Q: The target is a tetratricopeptide repeat protein from Nitrososphaerota.

Target sequence: MDCRLIEGEMGGECVERAGRSMWMLSEREFFKGFMNEIGGDLEDAVNQYLLDAEKCRREGRNIYASISYASAARCMKILGDYERAAKCYLMAANMLRALPSRYYGADRFIRERVSSYVIEALKLLATLSERD

Starting minibinder: NDEEFEKFAKAAEKFLNGFEQVDKYIDNDPDYDYDRDDKDERRRRRRRGQIPDLIEEVFEADDVLYDFLDKFRRRRRRR

Co-folded model of the target and the binder:
Amino acid sequence: MDCRLIEGEMGGECVERAGRSMWMLSEREFFKGFMNEIGGDLEDAVNQYLLDAEKCRREGRNIYASISYASAARCMKILGDYERAAKCYLMAANMLRALPSRYYGADRFIRERVSSYVIEALKLLATLSERD
Amino acid sequence: NDEEFEKFAKAAEKFLNGFEQVDKYIDNDPDYDYDRDDKDERRRRRRRGQIPDLIEEVFEADDVLYDFLDKFRRRRRRR
Repeated sequence: MDCRLIEGEMGGECVERAGRSMWMLSEREFFKGFMNEIGGDLEDAVNQYLLDAEKCRREGRNIYASISYASAARCMKILGDYERAAKCYLMAANMLRALPSRYYGADRFIRERVSSYVIEALKLLATLSERD
Repeated sequence: NDEEFEKFAKAAEKFLNGFEQVDKYIDNDPDYDYDRDDKDERRRRRRRGQIPDLIEEVFEADDVLYDFLDKFRRRRRRR
């Protein structure tokens, strides 16, 4: 059967069959967040996504910081924490707005992503207003 | 089944490979004087022209990862 593999850690056989990419998945907080989200552990997923986002932000990796903030916001939304989710969507948008505008071709793509994140934040805040 | 896992694995690999390449090109690109029009600026402009495709590939890979998660989550919701 699973050749003495540890079932709760994606056993060594499963990791080997997935190849090197799955091994790298286990090392990044983003992918730890992703695995927690798949498993339904949304509070742990938020913590891991935020850890990755903060690391990326400190390192100037704005594209990846924005992805991790948006992923955390997605989980916060599912948890019903709309205020935190809206703030994290705005953080994701801010990471993209900090990119140098000299990336002309990416400028339209980046603006569309910024708009998407801002719109998600506004929807969440509107929902909070309706609750009073 | 196996096809969905392979798509996920390829997307994860693209996402990770872009992690180094995106930051490498953005962080190493000088951020001065848009109005300069010389050989060095034309080379920087050419490299900048390749970056939008790379950024888009990273976001597309993330979308594939999310689609996999969403499909798995829908199956689990009934259990």

Every structure and effect here is predicted, and none comes from a measurement.

What does D27→Y/P30→K/Y66→F, across the binder's two helices, do to this starting template?

A: Predicted affinity is essentially unchanged, so the template stays. In helix 1, position 27 trades a glancing contact with target E59 and G60 for one with Y103, and position 30 stops brushing target R102. In helix 2, F66 rests against target R74 as tyrosine does, suggesting the hydroxyl is dispensable.

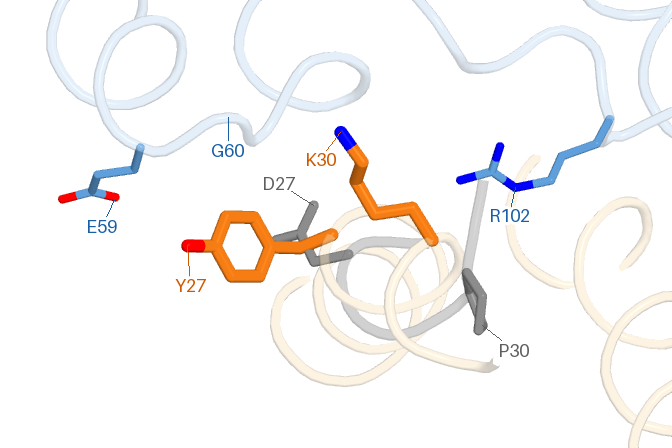
D27→Y/P30→K near target E59, G60 and R102, with old side chains gray, new ones orange and target residues blue. Throughout, dashed lines are the polar contacts of just the one model drawn; the text follows the consensus of the predictions, so the two can differ.

Q: What about F15→M/D29→G in helix 1, with D63→N in helix 2?

A: This candidate ranks worse, and its position on the target is uncertain. The template's F15 nestles among target F30, F31, Y64 and I67, while its D29 and D63 form salt bridges with target R102 and R113. Losing the ring or either charge could be responsible.

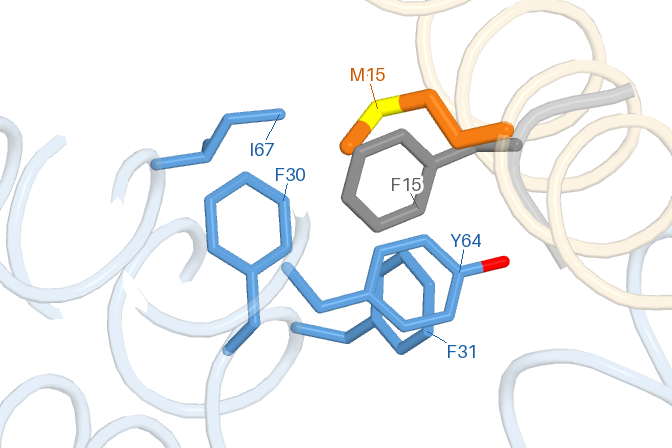
F15→M beside target F30, F31, Y64 and I67.

Q: How does Y34→F/V58→L, in the connecting loop and helix 2, fare?

A: Predicted binding is weaker, with no reliable bound arrangement. Binder Y34 has no lasting target contact, whereas V58 lies against target Y64, so the larger leucine may crowd that spot.

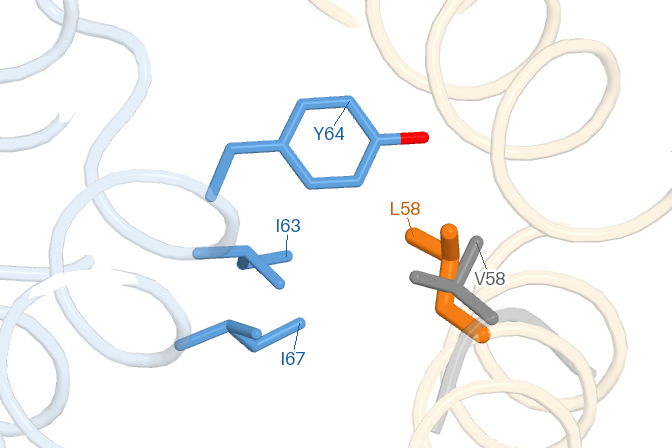
V58→L near target I63, Y64 and I67.

Q: And P30→A/F72→H, at the ends of helices 1 and 2?

A: Predicted affinity increases greatly, and this becomes the template. Position 72 leaves target I38 to lie against G11 and C14, while position 30 gives up its faint touch on target R102. The smaller, more polar ring may suit its new surroundings, or removing proline may relax the helix; the effects aren't separated.

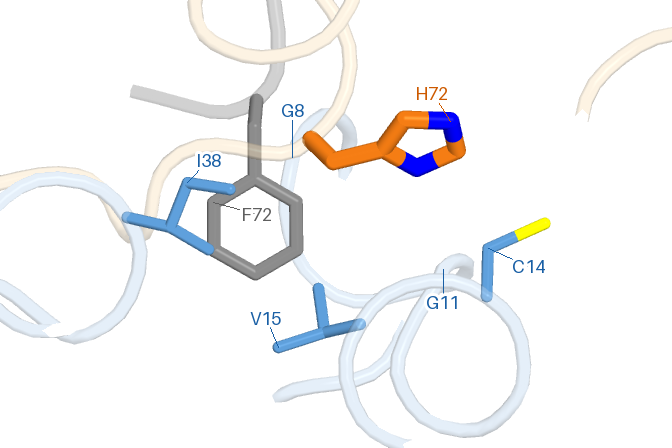
F72→H with target G11, C14 and I38.

Q: What happens with F15→L/F68→A, one mutation in each helix?

A: It ranks far worse and cannot be placed convincingly. The template's F15 sits among target aromatic rings, and its F68 covers target C14, A18, F34 and I38. Leucine lacks a flat ring and alanine is tiny, so both patches probably lose hydrophobic packing.

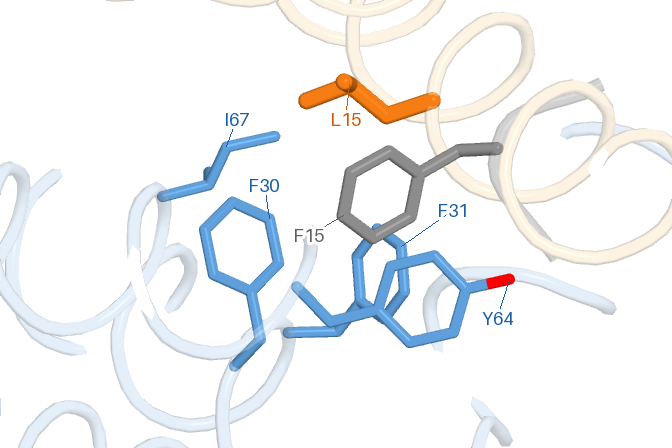
F15→L among target F30, F31, Y64 and I67.

Q: What follows from R48→K/H72→Y in helix 2, plus R74→E in the tail?

A: Predicted binding is much weaker. The binder shifts, with position 72 returning from target G11 and C14 to I38, and position 48 moving from target Y103 to G105. Position 74 loses its backbone hydrogen bond to target I38 and its contact with G39, and binder L16 leaves target F31. Tyrosine sits where phenylalanine does, hinting that larger rings at 72 favor a poorer arrangement.

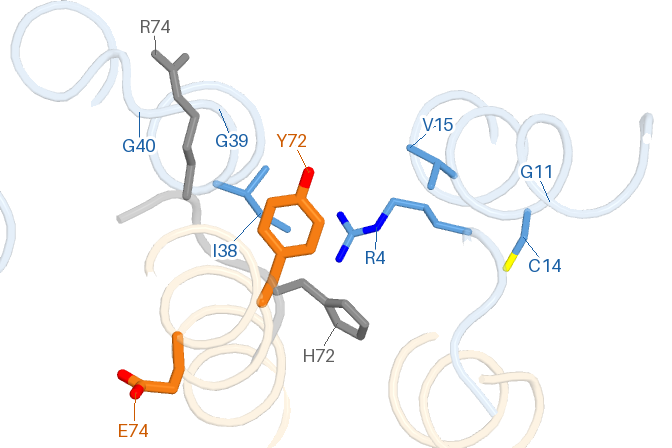
H72→Y/R74→E near target G11, C14, I38 and G39.

Q: How about F19→E in helix 1 with F59→D in helix 2?

A: The pair is predicted to destabilize the complex severely, leaving no dependable structure. In the template, F19 lies against target R28, R61 and Y64, and F59 against target I63, I67, L96, F109 and R113. Despite the nearby arginines, carboxylates probably cannot replace that packing, and they are costly to bury.

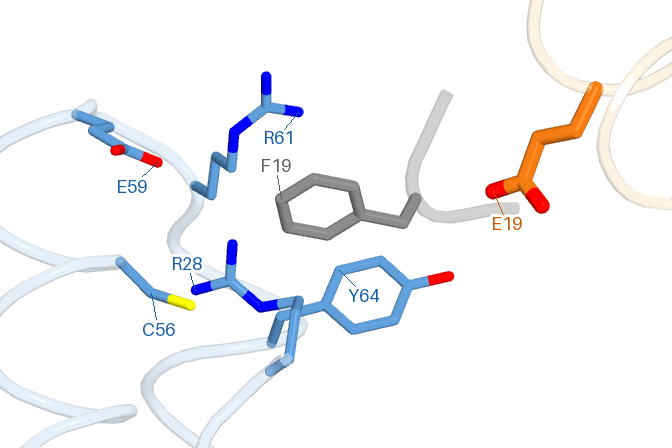
F19→E, overlaid on the template's pose, with target R28, R61 and Y64.

Q: What does F15→Y/D63→Y/R73→N do, spanning both helices and the tail?

A: Predicted affinity decreases. Y15 keeps phenylalanine's contacts, but positions 63 and 73 lose their salt bridges to target R113 and E37. Binder H72 gains contact with target I38, and binder L65 exchanges target F34 for F30. The lost bridges are a plausible cause, though burying a hydroxyl at 15 could also cost something.

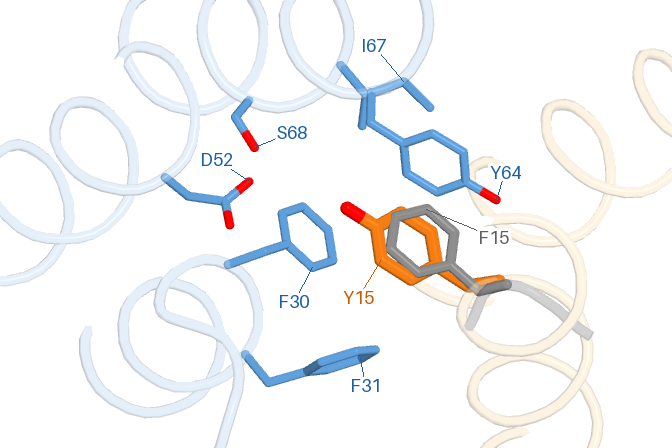
F15→Y with target F30, F31, D52, Y64, I67 and S68.

Q: And D23→I in helix 1 with F68→M/L69→F in helix 2?

A: By the model, this candidate is far less likely to bind, and its placement is unresolved. Isoleucine cannot keep D23's salt bridge to target R61. The template's F68 and L69 both meet target F34 and I38, so reshaping them together may spoil that fit.

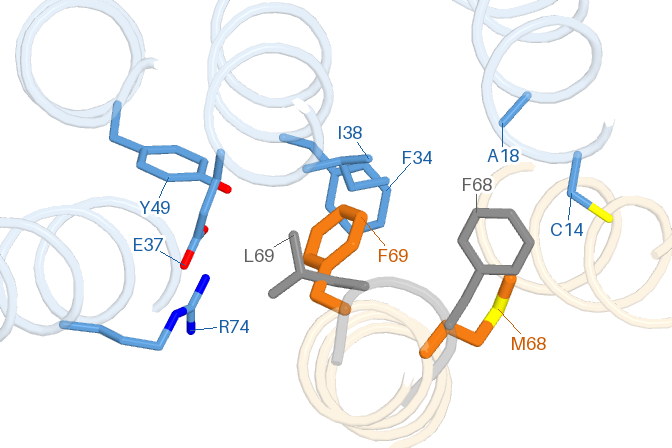
F68→M/L69→F, overlaid on the template's pose, near target C14, A18, F34, E37 and I38.

Q: What about F5→Y in helix 1 with F59→K/L69→K in helix 2?

A: Predicted affinity decreases sharply, and no clear binding mode emerges. The template's F5 touches target R17 and S21, but the lysines are likelier causes: they bring charge to the largely hydrophobic target patches around I63 and I67, and around F34 and I38.

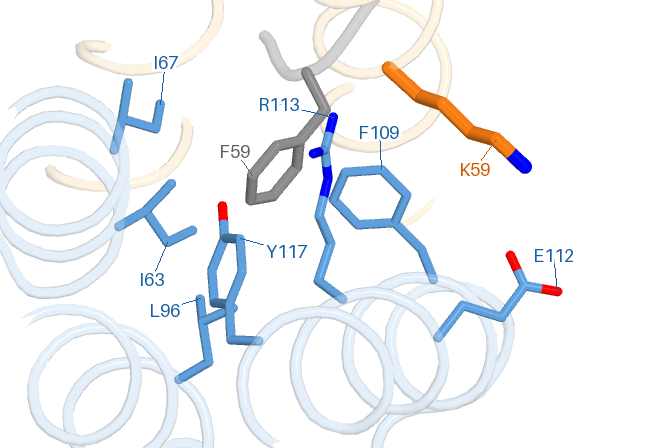
F59→K with target I63, I67, L96, F109 and R113.

Q: How does A12→V in helix 1 do alongside R48→Q/P52→G in helix 2?

A: It ranks better and becomes the template. The binder repositions, bringing its V22 against target Y64 and its E56 near the like-charged target D107. Position 48 moves from target Y103 to R102, position 12 stops grazing target L25, and position 52 starts grazing target D107. The added V22 packing may help, but the contacts single out no mutation.

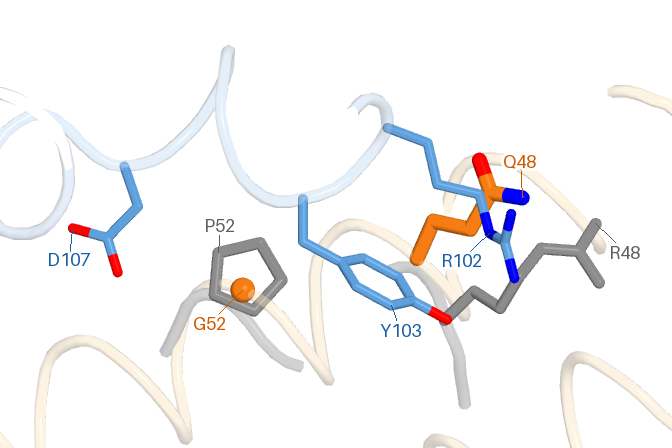
R48→Q/P52→G near target R102, Y103 and D107.

Q: What comes of F5→Y in helix 1 with E56→K/F59→L in helix 2?

A: Predicted binding is stronger, making this the new template. K56 keeps the contact with target F109 and removes the likely repulsion from D107. L59 still touches and hydrogen-bonds to target R113 but gives up I63, I67, L96 and F109. As the binder shifts, its V12, I55 and D62 gain contacts with target M22, A106 and R113 respectively, while its D23 loses the bridge to target R61. Position 5 has no firm contact before or after, so charge relief or the new seating probably explains the gain.

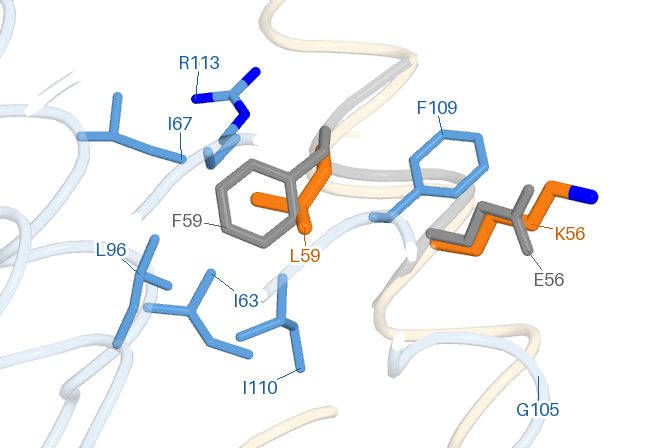
E56→K/F59→L with target I63, I67, L96, F109 and R113.

Q: What about F19→E/D33→G/L59→F, in helix 1, the loop and helix 2?

A: It ranks far worse. E19 forms salt bridges with target R28 and R61, F59 regains its hydrophobic partners, and position 33 stays out of the interface. However, the binder moves: its L16 reaches target S26, but its V22 leaves target I63 and Y64, and its I55 leaves target I110. The new contacts apparently don't repay what is lost.

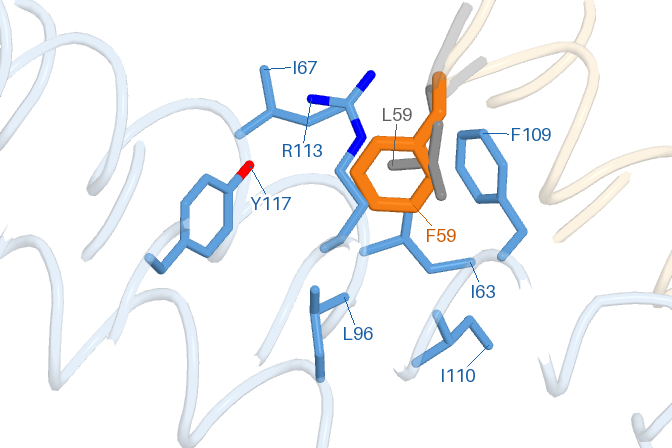
L59→F among target I63, I67, L96, F109 and R113.

Q: And F19→E/I55→V/L59→F, which includes a shorter side chain in mid-helix 2?

A: Predicted binding is again much weaker. E19 and F59 make the same contacts as in the previous candidate, while V55 no longer reaches target Y103. Binder D23 regains its bridge to target R61, but binder D29 and D62 lose a hydrogen bond to target Y103 and a bridge to target R113, respectively. Every candidate with F19→E fares badly, which implicates it, though it never appears alone.

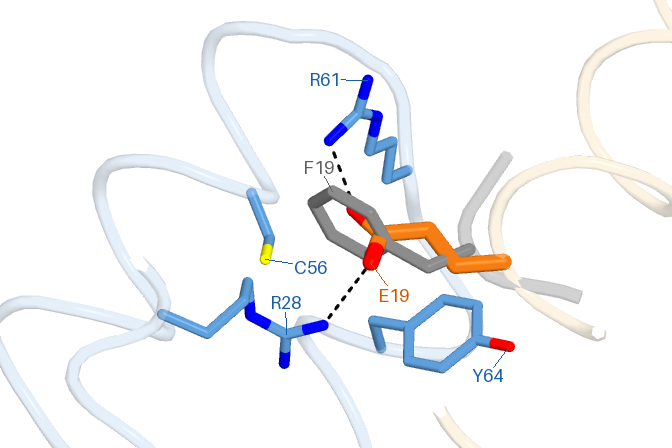
F19→E beside target R28, C56, R61 and Y64.

Q: What does G18→M/D63→E/R74→Y do, across both helices and the tail?

A: The model makes it less likely to bind. Position 18 still only skims target Y64, and Y74 preserves the backbone hydrogen bond to target I38. The longer E63 loses the salt bridge to target R113, suggesting that geometry matters as well as charge. Binder R73 also leaves target I38, while binder F19 gains target C56.

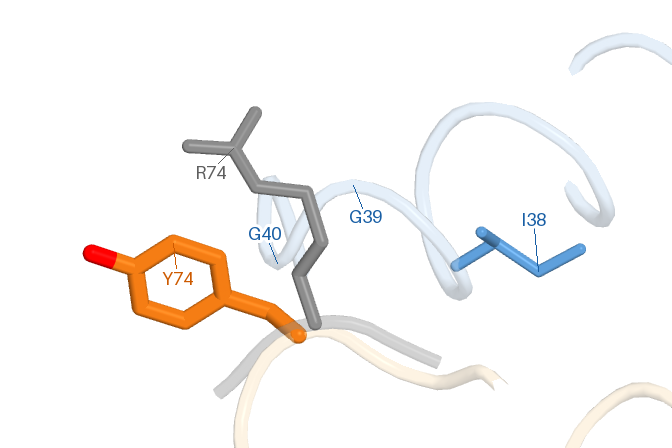
R74→Y beside target I38, G39 and G40.

Q: How about A9→E/L59→R/R76→F, also across the helices and tail?

A: It is predicted to destabilize the complex greatly, with no trustworthy placement. In the template, A9 brushes target A18, L59 meets target R113, and R76 rests on target L79. Arginine at 59 may repel target R113, though the other mutations could contribute.

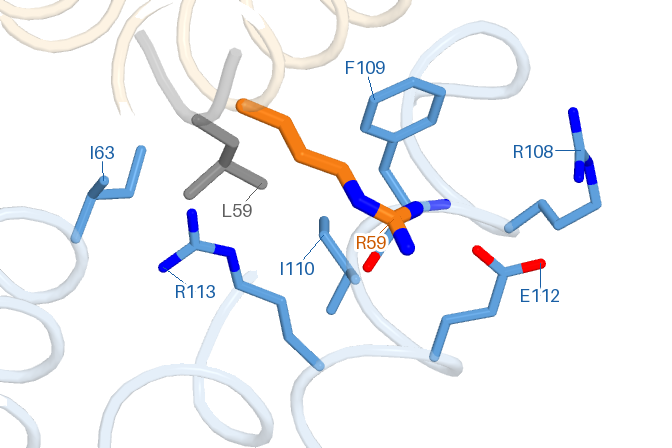
L59→R, overlaid on the template's pose, near target I63, F109 and R113.

Q: Which design is best overall?

A: The template carrying F5→Y/A12→V/P30→A/R48→Q/P52→G/E56→K/F59→L/F72→H. It ranks far better than the start, and its interface is predicted with confidence.

Final sequence: NDEEYEKFAKAVEKFLNGFEQVDKYIDNDADYDYDRDDKDERRRRRRQGQIGDLIKEVLEADDVLYDFLDKHRRRRRRR

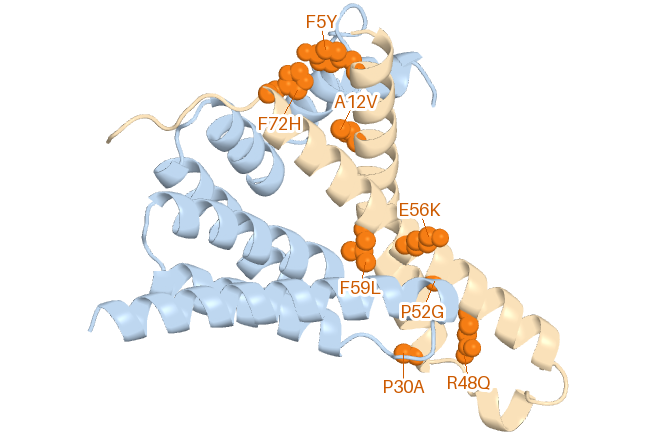
The final complex, with the target pale blue, the binder pale orange and side chains that differ from the start as orange spheres.

Q: What does this target want from a binder?

A: The predictions favor a hydrophobic face spread over two helices. Helix 1 sets F15 among target F30, F31, Y64 and I67, and F19 against target R28, R61 and Y64. Aliphatic side chains fill in around them: binder V22 and I55 on target I63, binder V58 on target Y64, and binder L65 and L69 on target F34.

Around that face they favor complementary charges, with binder D29 meeting target R102, binder D62 and D63 meeting target R113, and binder R73 meeting target E37. Lysine at 56, leucine at 59 and histidine at 72 accompany gains, although none is tested alone and H72 is not among the final contacts.

The predictions argue against charges at binder positions 19, 59 and 69, against replacing F15, D63 or F68, and against enlarging V58 or H72. Each of these cautions is inferred from combined mutations.